# Nanobody mutations against an anti-sigma factor antagonist

The target, an anti-sigma factor antagonist from Catellatospora: MSGTPAFEVRCRPGPDGVDVAVRGEIDLAVCDLLVAELRDAVKLGDPVVVDLAEVTFIDSTGVRALFEGYRAAEQIGHRLRVKNAHDWVARVLSITGVLDVLGAPEEADEAPGIRGGLAEPPGGAEPPRR

The starting nanobody binder, numbered sequentially: EVQLVESGGGLVQAGGSLGLSCSASGLTFSAVQMGWYRQAPGKQREFVARILIFDYTDYADTVKGRFTISRDNAKNTVYLQMNSLKPEDTAVYYCSSPYSRDGHYWGQGTLVTVSS

A model of the two together, with the target as the first chain:
């Protein structure tokens, strides 16, 4: 129960952009640090890809921190994306809508499910999909 | 159980305005994205507007400047104000909220018909 994993951010600039690996739990205690790290990464290159593979928890303050990093990137014409969100983290990012914005820009504009169509098993009077 | 119930659809003349609303239950409303999609006869359902938990809003290019999405967390209600309506806006409008990357809850839809 006790023993929260240490929060860590590692920034790796490279020729294809900046990889930012985050570990632990993203909550109020670390959100300002995360925002600062993301703003710095955004200045180092484009795109910034935030790897959430080792993130085990996120709350609304953590979601805000990721979104503030995204906003900082947009302000200078850069992109910030996330990857490898899983379990609780993926669910939170999906239901808040942040994954639609940060995960895959073009894919966020379509209705969910099979591309461009309804994902409902029972057929209604709905038009056929392509 | 999640329920999304749209209302406010109807017949309106081109150039007119119409306000849609969607009441949500079974969600922690302040913690979720809400959105509007539409489907015209013979076409795929398409994105119209979304509002994130931080009041960030996003619109399809075809409705920017004419439509406004908003939410009232105290009433668990999301709204779509549609101004300067065109016949091309005729569609069934659906309220939605995601529960995963690929899945959304959907309302039953409300029909908007814009006559010329």
């Amino acid at each position: 129960m006790s023993g929260t994993p240490a929060f860590e951010v590692r920034c790796r600039p490279g020729p294809d952009g900046v990889d930012v690996a985050v570990r632990g739990e993203i909550d109020l205690a670390v959100c300002d640090l995360l925002v600062a790290e993301l703003r710095d990464a955004v200045k180092l290159g484009d795109p910034v890809v935030v790897d959430l593979a080792e993130v085990t928890f996120i709350d609304s303050t953590g979601v805000r921190a990721l979104f503030e990093g995204y906003r900082a990137a947009e302000q200078i014409g850069h992109r910030l994306r996330v990857k490898n969100a899983h379990d609780w983290v993926a669910r939170v990012l999906s239901i808040t809508g942040v994954l639609d914005v940060l995960g895959a820009p073009e894919e966020a504009d379509e209705a969910p499910g099979i591309r461009g169509g309804l994902a409902e098993p029972p057929g209604g009077a709905e038009p056929p999909r392509r | 159980e999640v329920q999304l119930v749209e209302s406010g659809g109807g017949l309106v003349q081109a150039g007119g305005s119409l306000g849609l609303s969607c009441s949500a239950s079974g969600l922690t409303f302040s913690a979720v994205q809400m959105g509007w999609y539409r489907q015209a006869p013979g076409k795929q359902r398409e994105f119209v507007a979304r509002i994130l938990i931080f009041d960030y809003t996003d619109y399809a290019d075809t409705v920017k400047g004419r439509f406004t999405i908003s939410r009232d967390n105290a009433k668990n209600t999301v709204y779509l104000q549609m101004n300067s309506l065109k016949p091309e806006d005729t569609a069934v409008y659906y309220c939605s909220s995601p529960y995963s990357r690929d899945g959304h809850y959907w309302g039953q839809g409300t029909l908007v018909t814009v006559s010329s």

All structures here are computed, so read every binding effect as a prediction rather than a measurement.

## The CDR loops

What is the predicted net effect of Gln33Ala/Ile53Val/Tyr99Phe on the starting design's binding?

Result: A net gain, making this the working design. Ala33 (CDR1) keeps the backbone hydrogen bond to target Ile95, Val53 (CDR2) still rests on target Thr96, and Phe99 (CDR3) makes only glancing contacts. The binder resettles, bringing its Leu52 against target Phe67 but breaking its Arg50 salt bridge to target Asp100. No single mutation can be credited.

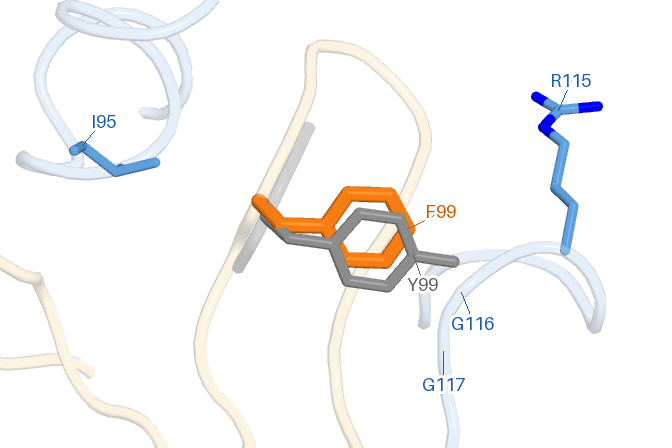
Tyr99Phe near target Ile95 and Arg115, with the old side chain gray, the new one orange and target residues blue. The close-ups each come from a single predicted structure, whose polar contacts are dashed; only those that persist from model to model count as bonds in the text.

What is the predicted binding outcome of Ala31Val/Asp102Pro?

Result: A large reduction, with no reliable placement on the target. Ala31 (CDR1) only grazed target Ile95 and Thr96, and Asp102 (CDR3) was similarly peripheral near target Arg115. Contacts explain little, though proline may distort the loop.

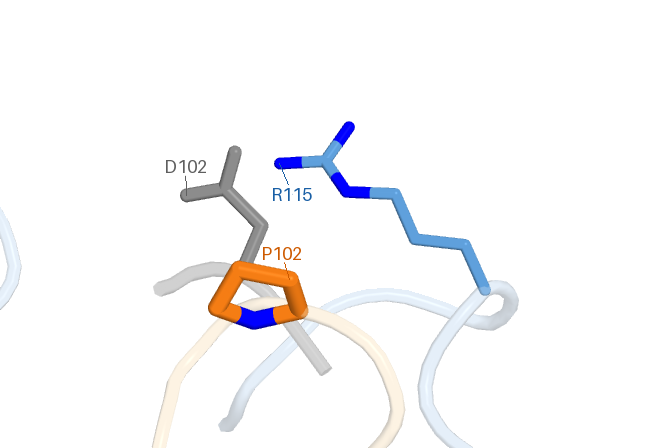
Asp102Pro overlaid on the earlier pose, near target Arg115.

Is Pro98Phe predicted to bind at least as well as the working design?

Result: No, it falls far short. Pro98 in CDR3 sits against target Ser94 and Ile95. Phenylalanine keeps Ile95 and reaches target Gly97 and Asp100, but loses Ser94 as the binder moves. Even a restored Arg50 salt bridge does not compensate, suggesting that proline's compact shape matters.

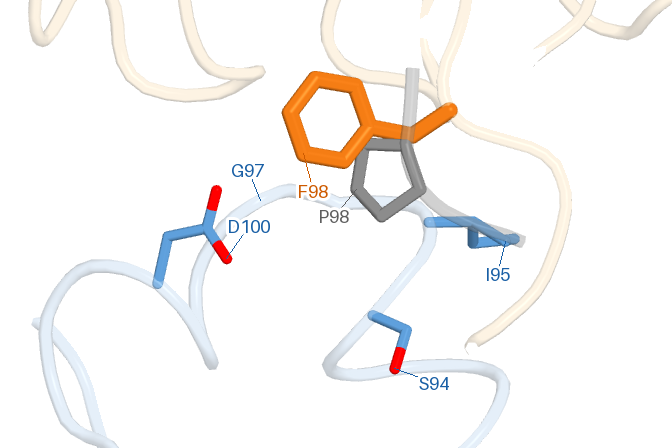
Pro98Phe with target Ser94, Ile95, Gly97 and Asp100.

Is Phe54Leu/Phe99Pro/Tyr105Gln predicted to enhance affinity, reduce it or leave it unchanged?

Result: Strongly affinity-reducing, with no dependable complex. Phe54 (CDR2) lay against helical target residues Val63, Arg64 and Phe67. In CDR3, Phe99 touched lightly and Tyr105 had no lasting contact. Lost aromatic packing and a constrained backbone are both possible causes.

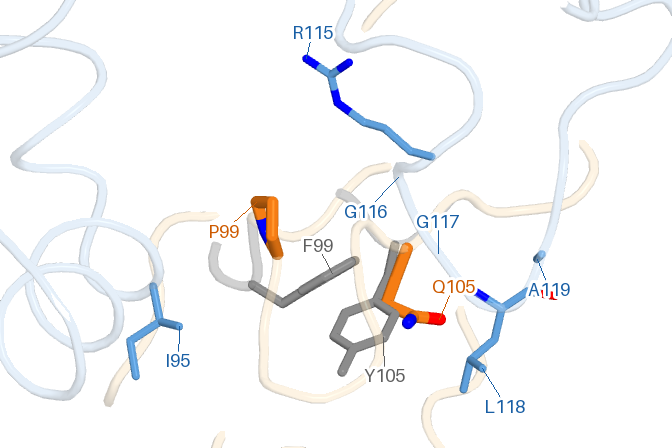
Phe99Pro/Tyr105Gln overlaid on the earlier pose, near target Ile95, Arg115 and Leu118.

Is Pro98Gly likely to harm binding?

Result: Yes, likely very harmful. Glycine gives up the packing against target Ser94 and Ile95, and binder Arg101 loses its hydrogen bonds to target Ala85 and Ser94. Since larger and smaller residues both fare badly, proline probably supplies a close fit and loop rigidity.

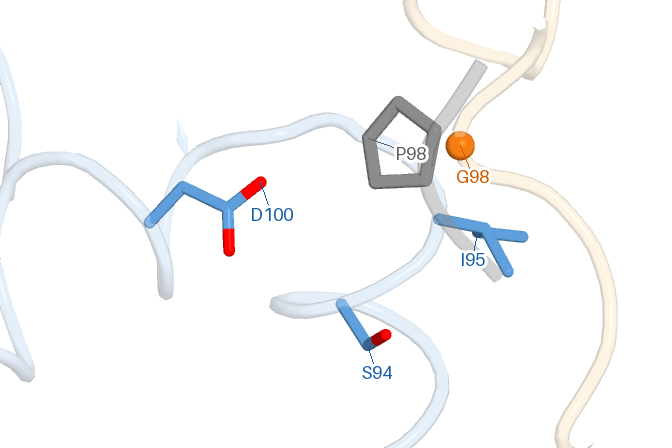
Pro98Gly with target Ser94, Ile95 and Asp100.

## Around the target helices

What net effect on binding is expected from Tyr56Ser/Asp102Tyr/Tyr105Trp?

Result: A large net loss. Tyr56 (CDR2) spans target Phe67 and Arg71, whereas serine reaches only Phe67. Tyr102 meets target Ala119, and Trp105 brushes target Pro128. Reduced helix coverage may contribute, but the mutations cannot be separated.

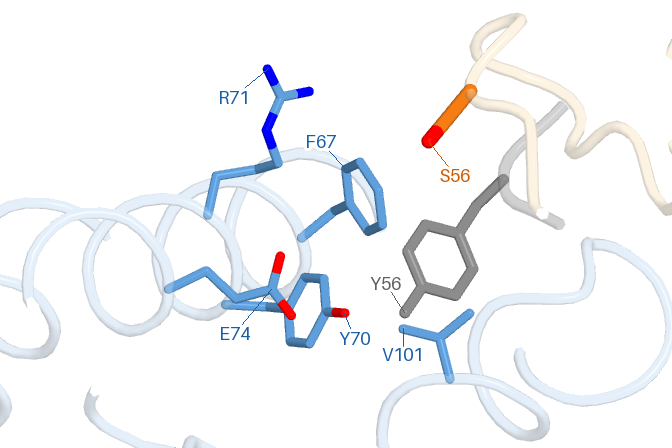
Tyr56Ser with target Phe67, Tyr70, Arg71 and Glu74.

What binding outcome is predicted for Arg50His/Ser100Gly?

Result: A reduction. Arg50 (CDR2) leans on target Asp100, which the shorter histidine only skims. Binder position 100 (CDR3) grazes target Ser94 either way. Lost reach and charge could be responsible, as could glycine's flexibility.

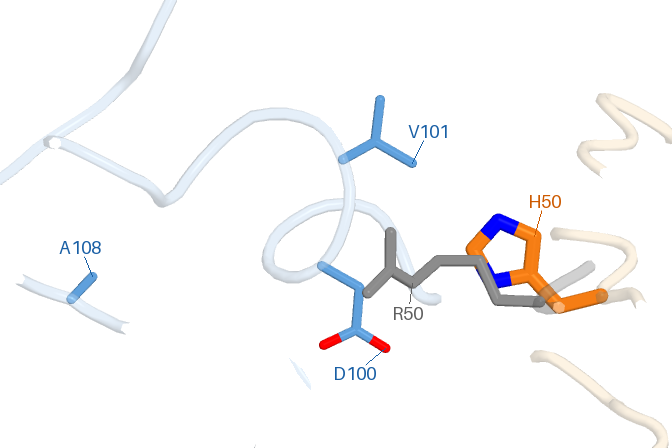
Arg50His with target Asp100, Val101 and Ala108.

Is Ala33Phe expected to match or surpass the working design's affinity?

Result: No, it falls short. The backbone bond to target Ile95 survives, and phenylalanine adds contact with target Gly97. Despite new polar bonds elsewhere, binder Leu52 leaves target Val101 and binder Pro98 leaves target Ser94. The bulky ring seems to displace its neighbors.

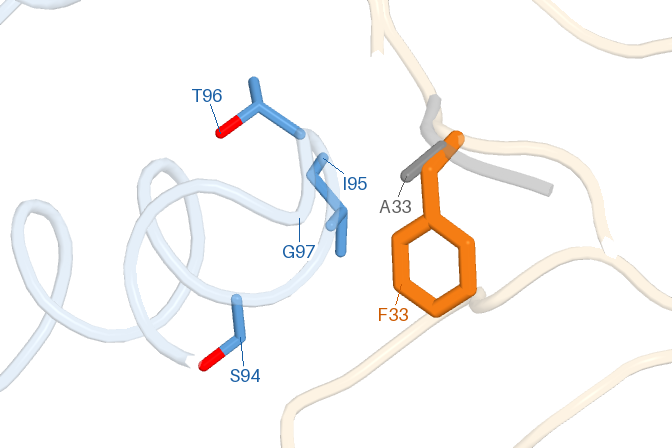
Ala33Phe beside target Ser94, Ile95, Thr96 and Gly97.

How would you categorize the predicted effect of Tyr56Lys on affinity?

Result: Strongly affinity-reducing. Like serine, lysine keeps target Phe67 but loses target Arg71. A broad aromatic ring probably suits this helix face better, and lysine also brings positive charge near that arginine.

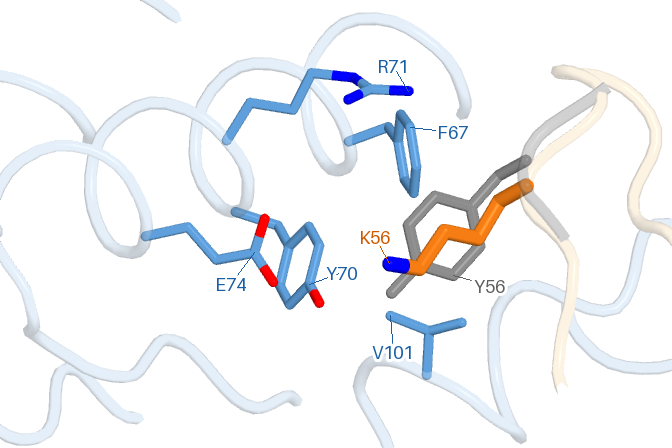
Tyr56Lys with target Phe67, Tyr70, Arg71 and Glu74.

## Around target Ile95 and Asp100

Is Ala31Asp/Arg50Pro likely to be harmful to binding?

Result: Yes, likely very harmful, and no trustworthy binding arrangement emerges. Aspartate puts charge near nonpolar target Ile95, while proline removes the arginine contacting target Asp100 and may disrupt the binder's strand. Either could be responsible.

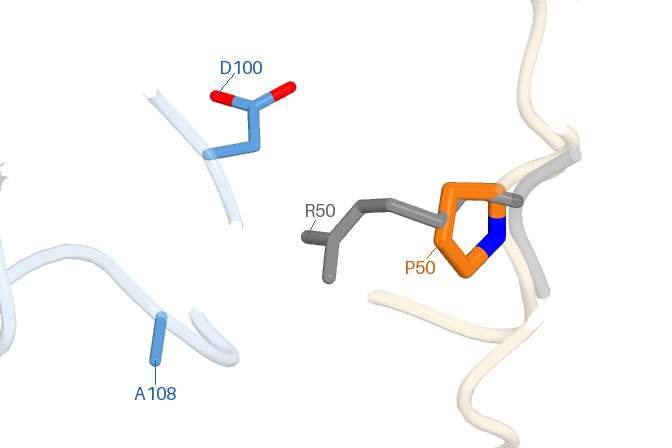
Arg50Pro overlaid on the earlier pose, near target Asp100 and Ala108.

What is the predicted net effect on binding of Phe99Pro alone?

Result: A large net loss, with the binder's placement uncertain. Phe99 only brushed target Arg91, Ser94, Ile95 and Arg115, so a second consecutive proline probably misshapes CDR3. This mutation could account for the earlier Phe54Leu/Phe99Pro/Tyr105Gln result, leaving the other two unresolved.

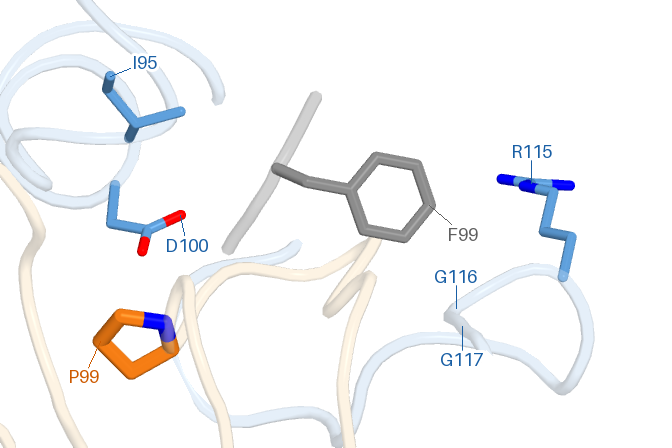
Phe99Pro overlaid on the earlier pose, near target Ile95, Asp100 and Arg115.

What is the expected binding outcome of Arg50Asn/Pro98Trp/Gly103Ser?

Result: A large reduction, without a credible complex. The mutations replace the residues resting on target Asp100 and Ile95, along with a CDR3 glycine near target Arg115. Tryptophan is a suspect given the other position 98 variants, but is not isolated here.

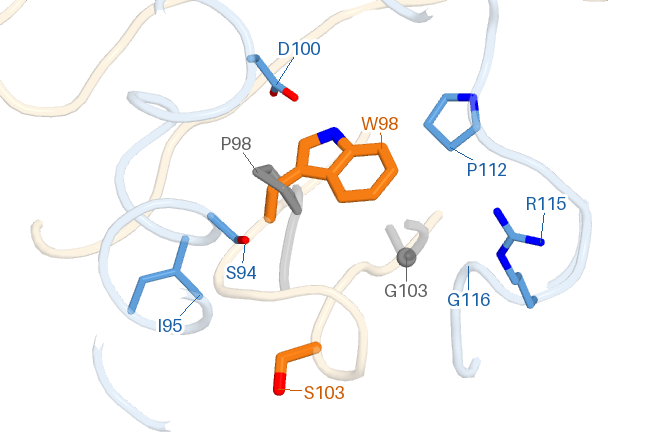
Pro98Trp/Gly103Ser overlaid on the earlier pose, near target Ser94, Ile95 and Arg115.

Is Leu52Asn predicted to bind at least as well as the working design?

Result: Yes, it surpasses it and becomes the working design. Leu52 (CDR2) contacted target Phe67, Gly97, Val98 and Val101, and asparagine keeps only Gly97. As the binder repositions, however, its Val53 forms a backbone hydrogen bond with target Thr96, its Phe54 reaches Val98, and its Arg50 regains the salt bridge to target Asp100. The polar replacement seems to let CDR2 seat better, although binder Arg101 loses its hydrogen bonds.

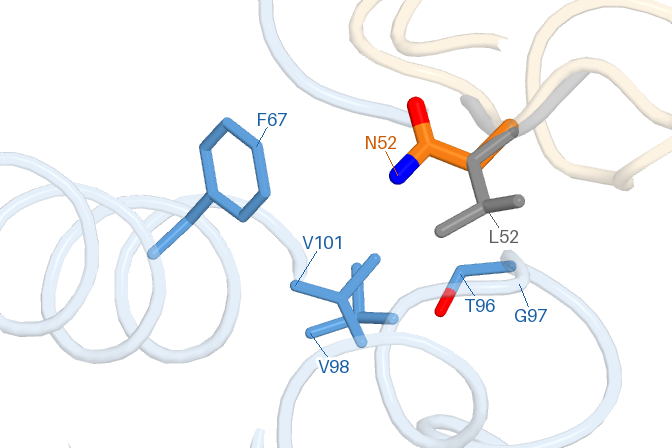
Leu52Asn with target Phe67, Thr96, Gly97, Val98 and Val101, the two binders overlaid.

## The flanks of CDR2 and CDR3

Is Asp58Gln/Arg101Met predicted to be affinity-enhancing, affinity-reducing or neutral?

Result: Affinity-enhancing, and it becomes the working design. Asp58 (CDR2) had no stable contact, whereas neutral glutamine hydrogen-bonds to the backbone of target Asp100. In CDR3, Met101 settles against nonpolar target Ala90 and Leu99, which arginine only grazed. Binder Tyr56 also gains a hydrogen bond to target Tyr70. Both mutations look chemically apt, but their contributions cannot be separated.

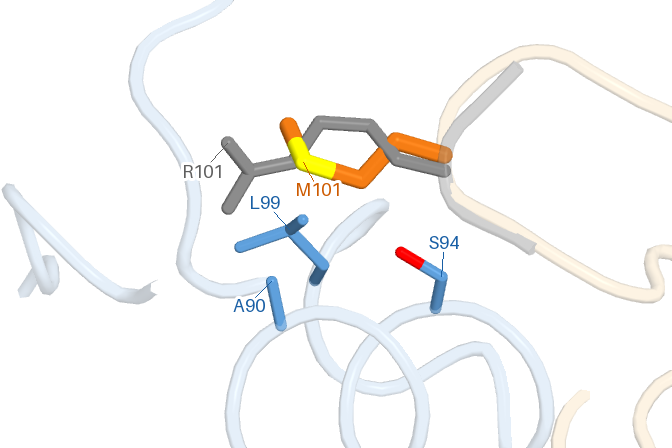
Arg101Met with target Ala90, Ser94 and Leu99, the two binders overlaid.

Is Arg50Asn/Phe99Leu likely to harm binding?

Result: Yes, likely harmful. Asn50 replaces the salt bridge to target Asp100 with a hydrogen bond, and Leu99 lacks the backbone hydrogen bond that Phe99 now makes to target Arg91. Binder Tyr56 loses its bond to target Tyr70, and binder Met101 slips off target Leu99. The cost may be spread across these changes.

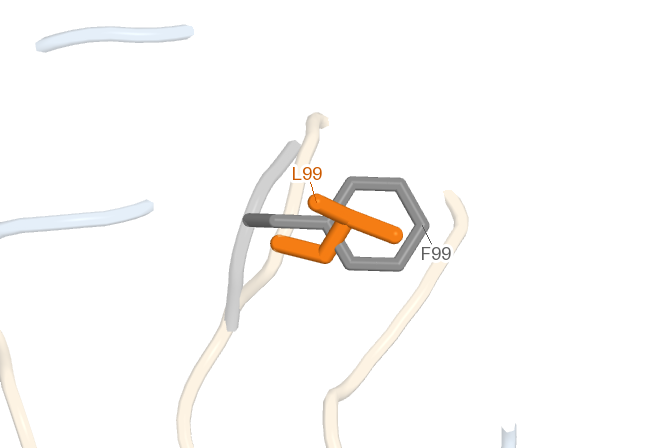
Phe99Leu with the two binders overlaid and no target residue close enough to draw.

What net effect on binding is predicted for Asn52Tyr/Pro98Phe/Asp102Arg?

Result: A large net loss, with no reliable docked structure. Tyrosine adds bulk where Asn52 met target Gly97, and arginine puts like charge where Asp102 lay against target Arg115. Pro98Phe, already costly alone, may be explanation enough.

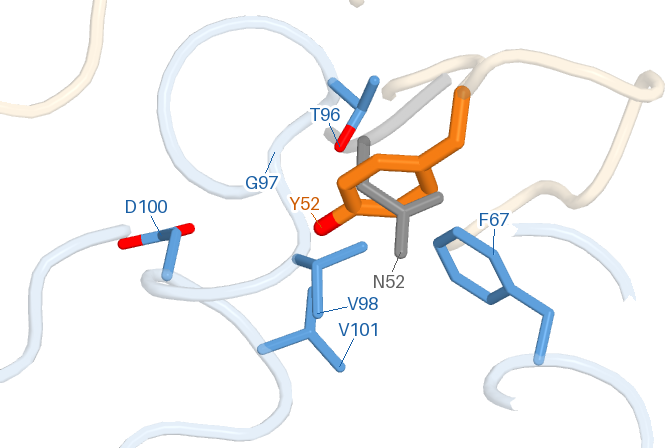
Asn52Tyr with target Phe67, Thr96, Gly97 and Val98.

## What the target wants

The best design carries Gln33Ala/Leu52Asn/Ile53Val/Asp58Gln/Tyr99Phe/Arg101Met. It has a confidently modeled interface and is predicted to bind far better than the start.

Its sequence: EVQLVESGGGLVQAGGSLGLSCSASGLTFSAVAMGWYRQAPGKQREFVARINVFDYTQYADTVKGRFTISRDNAKNTVYLQMNSLKPEDTAVYYCSSPFSMDGHYWGQGTLVTVSS

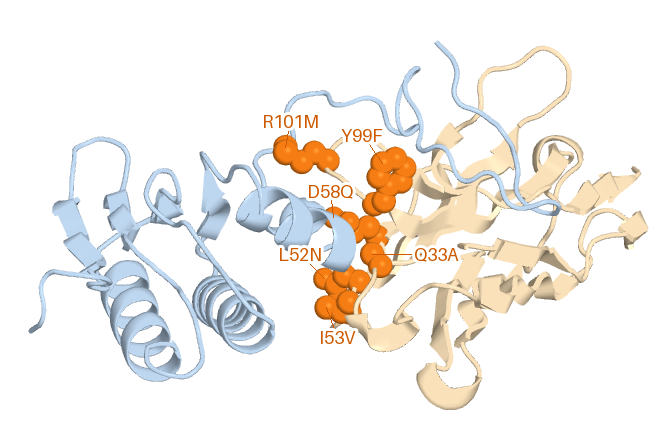
The whole final complex, with the target pale blue, the binder pale orange and side chains that differ from the start as orange spheres.

The predictions favor compact residues along target Ser94 to Gly97: binder Ala33 and Val53 making backbone hydrogen bonds, Asn52 against Gly97, and rigid Pro98 against Ser94 and Ile95. Binder aromatics Phe54 and Tyr56 cover the helix around target Phe67, with Tyr56 hydrogen-bonding to target Tyr70 and Glu74.

The favored design meets target Asp100 with positive Arg50 and neutral, polar Gln58. Its nonpolar Met101 covers target Ala90 and Leu99, its Phe99 backbone bonds to target Arg91, and its Asp102 lies against target Arg115. These preferences are less certain, since they rest on combined mutations.

The predictions argue against replacing binder Pro98, or introducing phenylalanine at 33, lysine at 56 or proline at 99. They favor a fit across the whole interface over extra contacts at any one residue.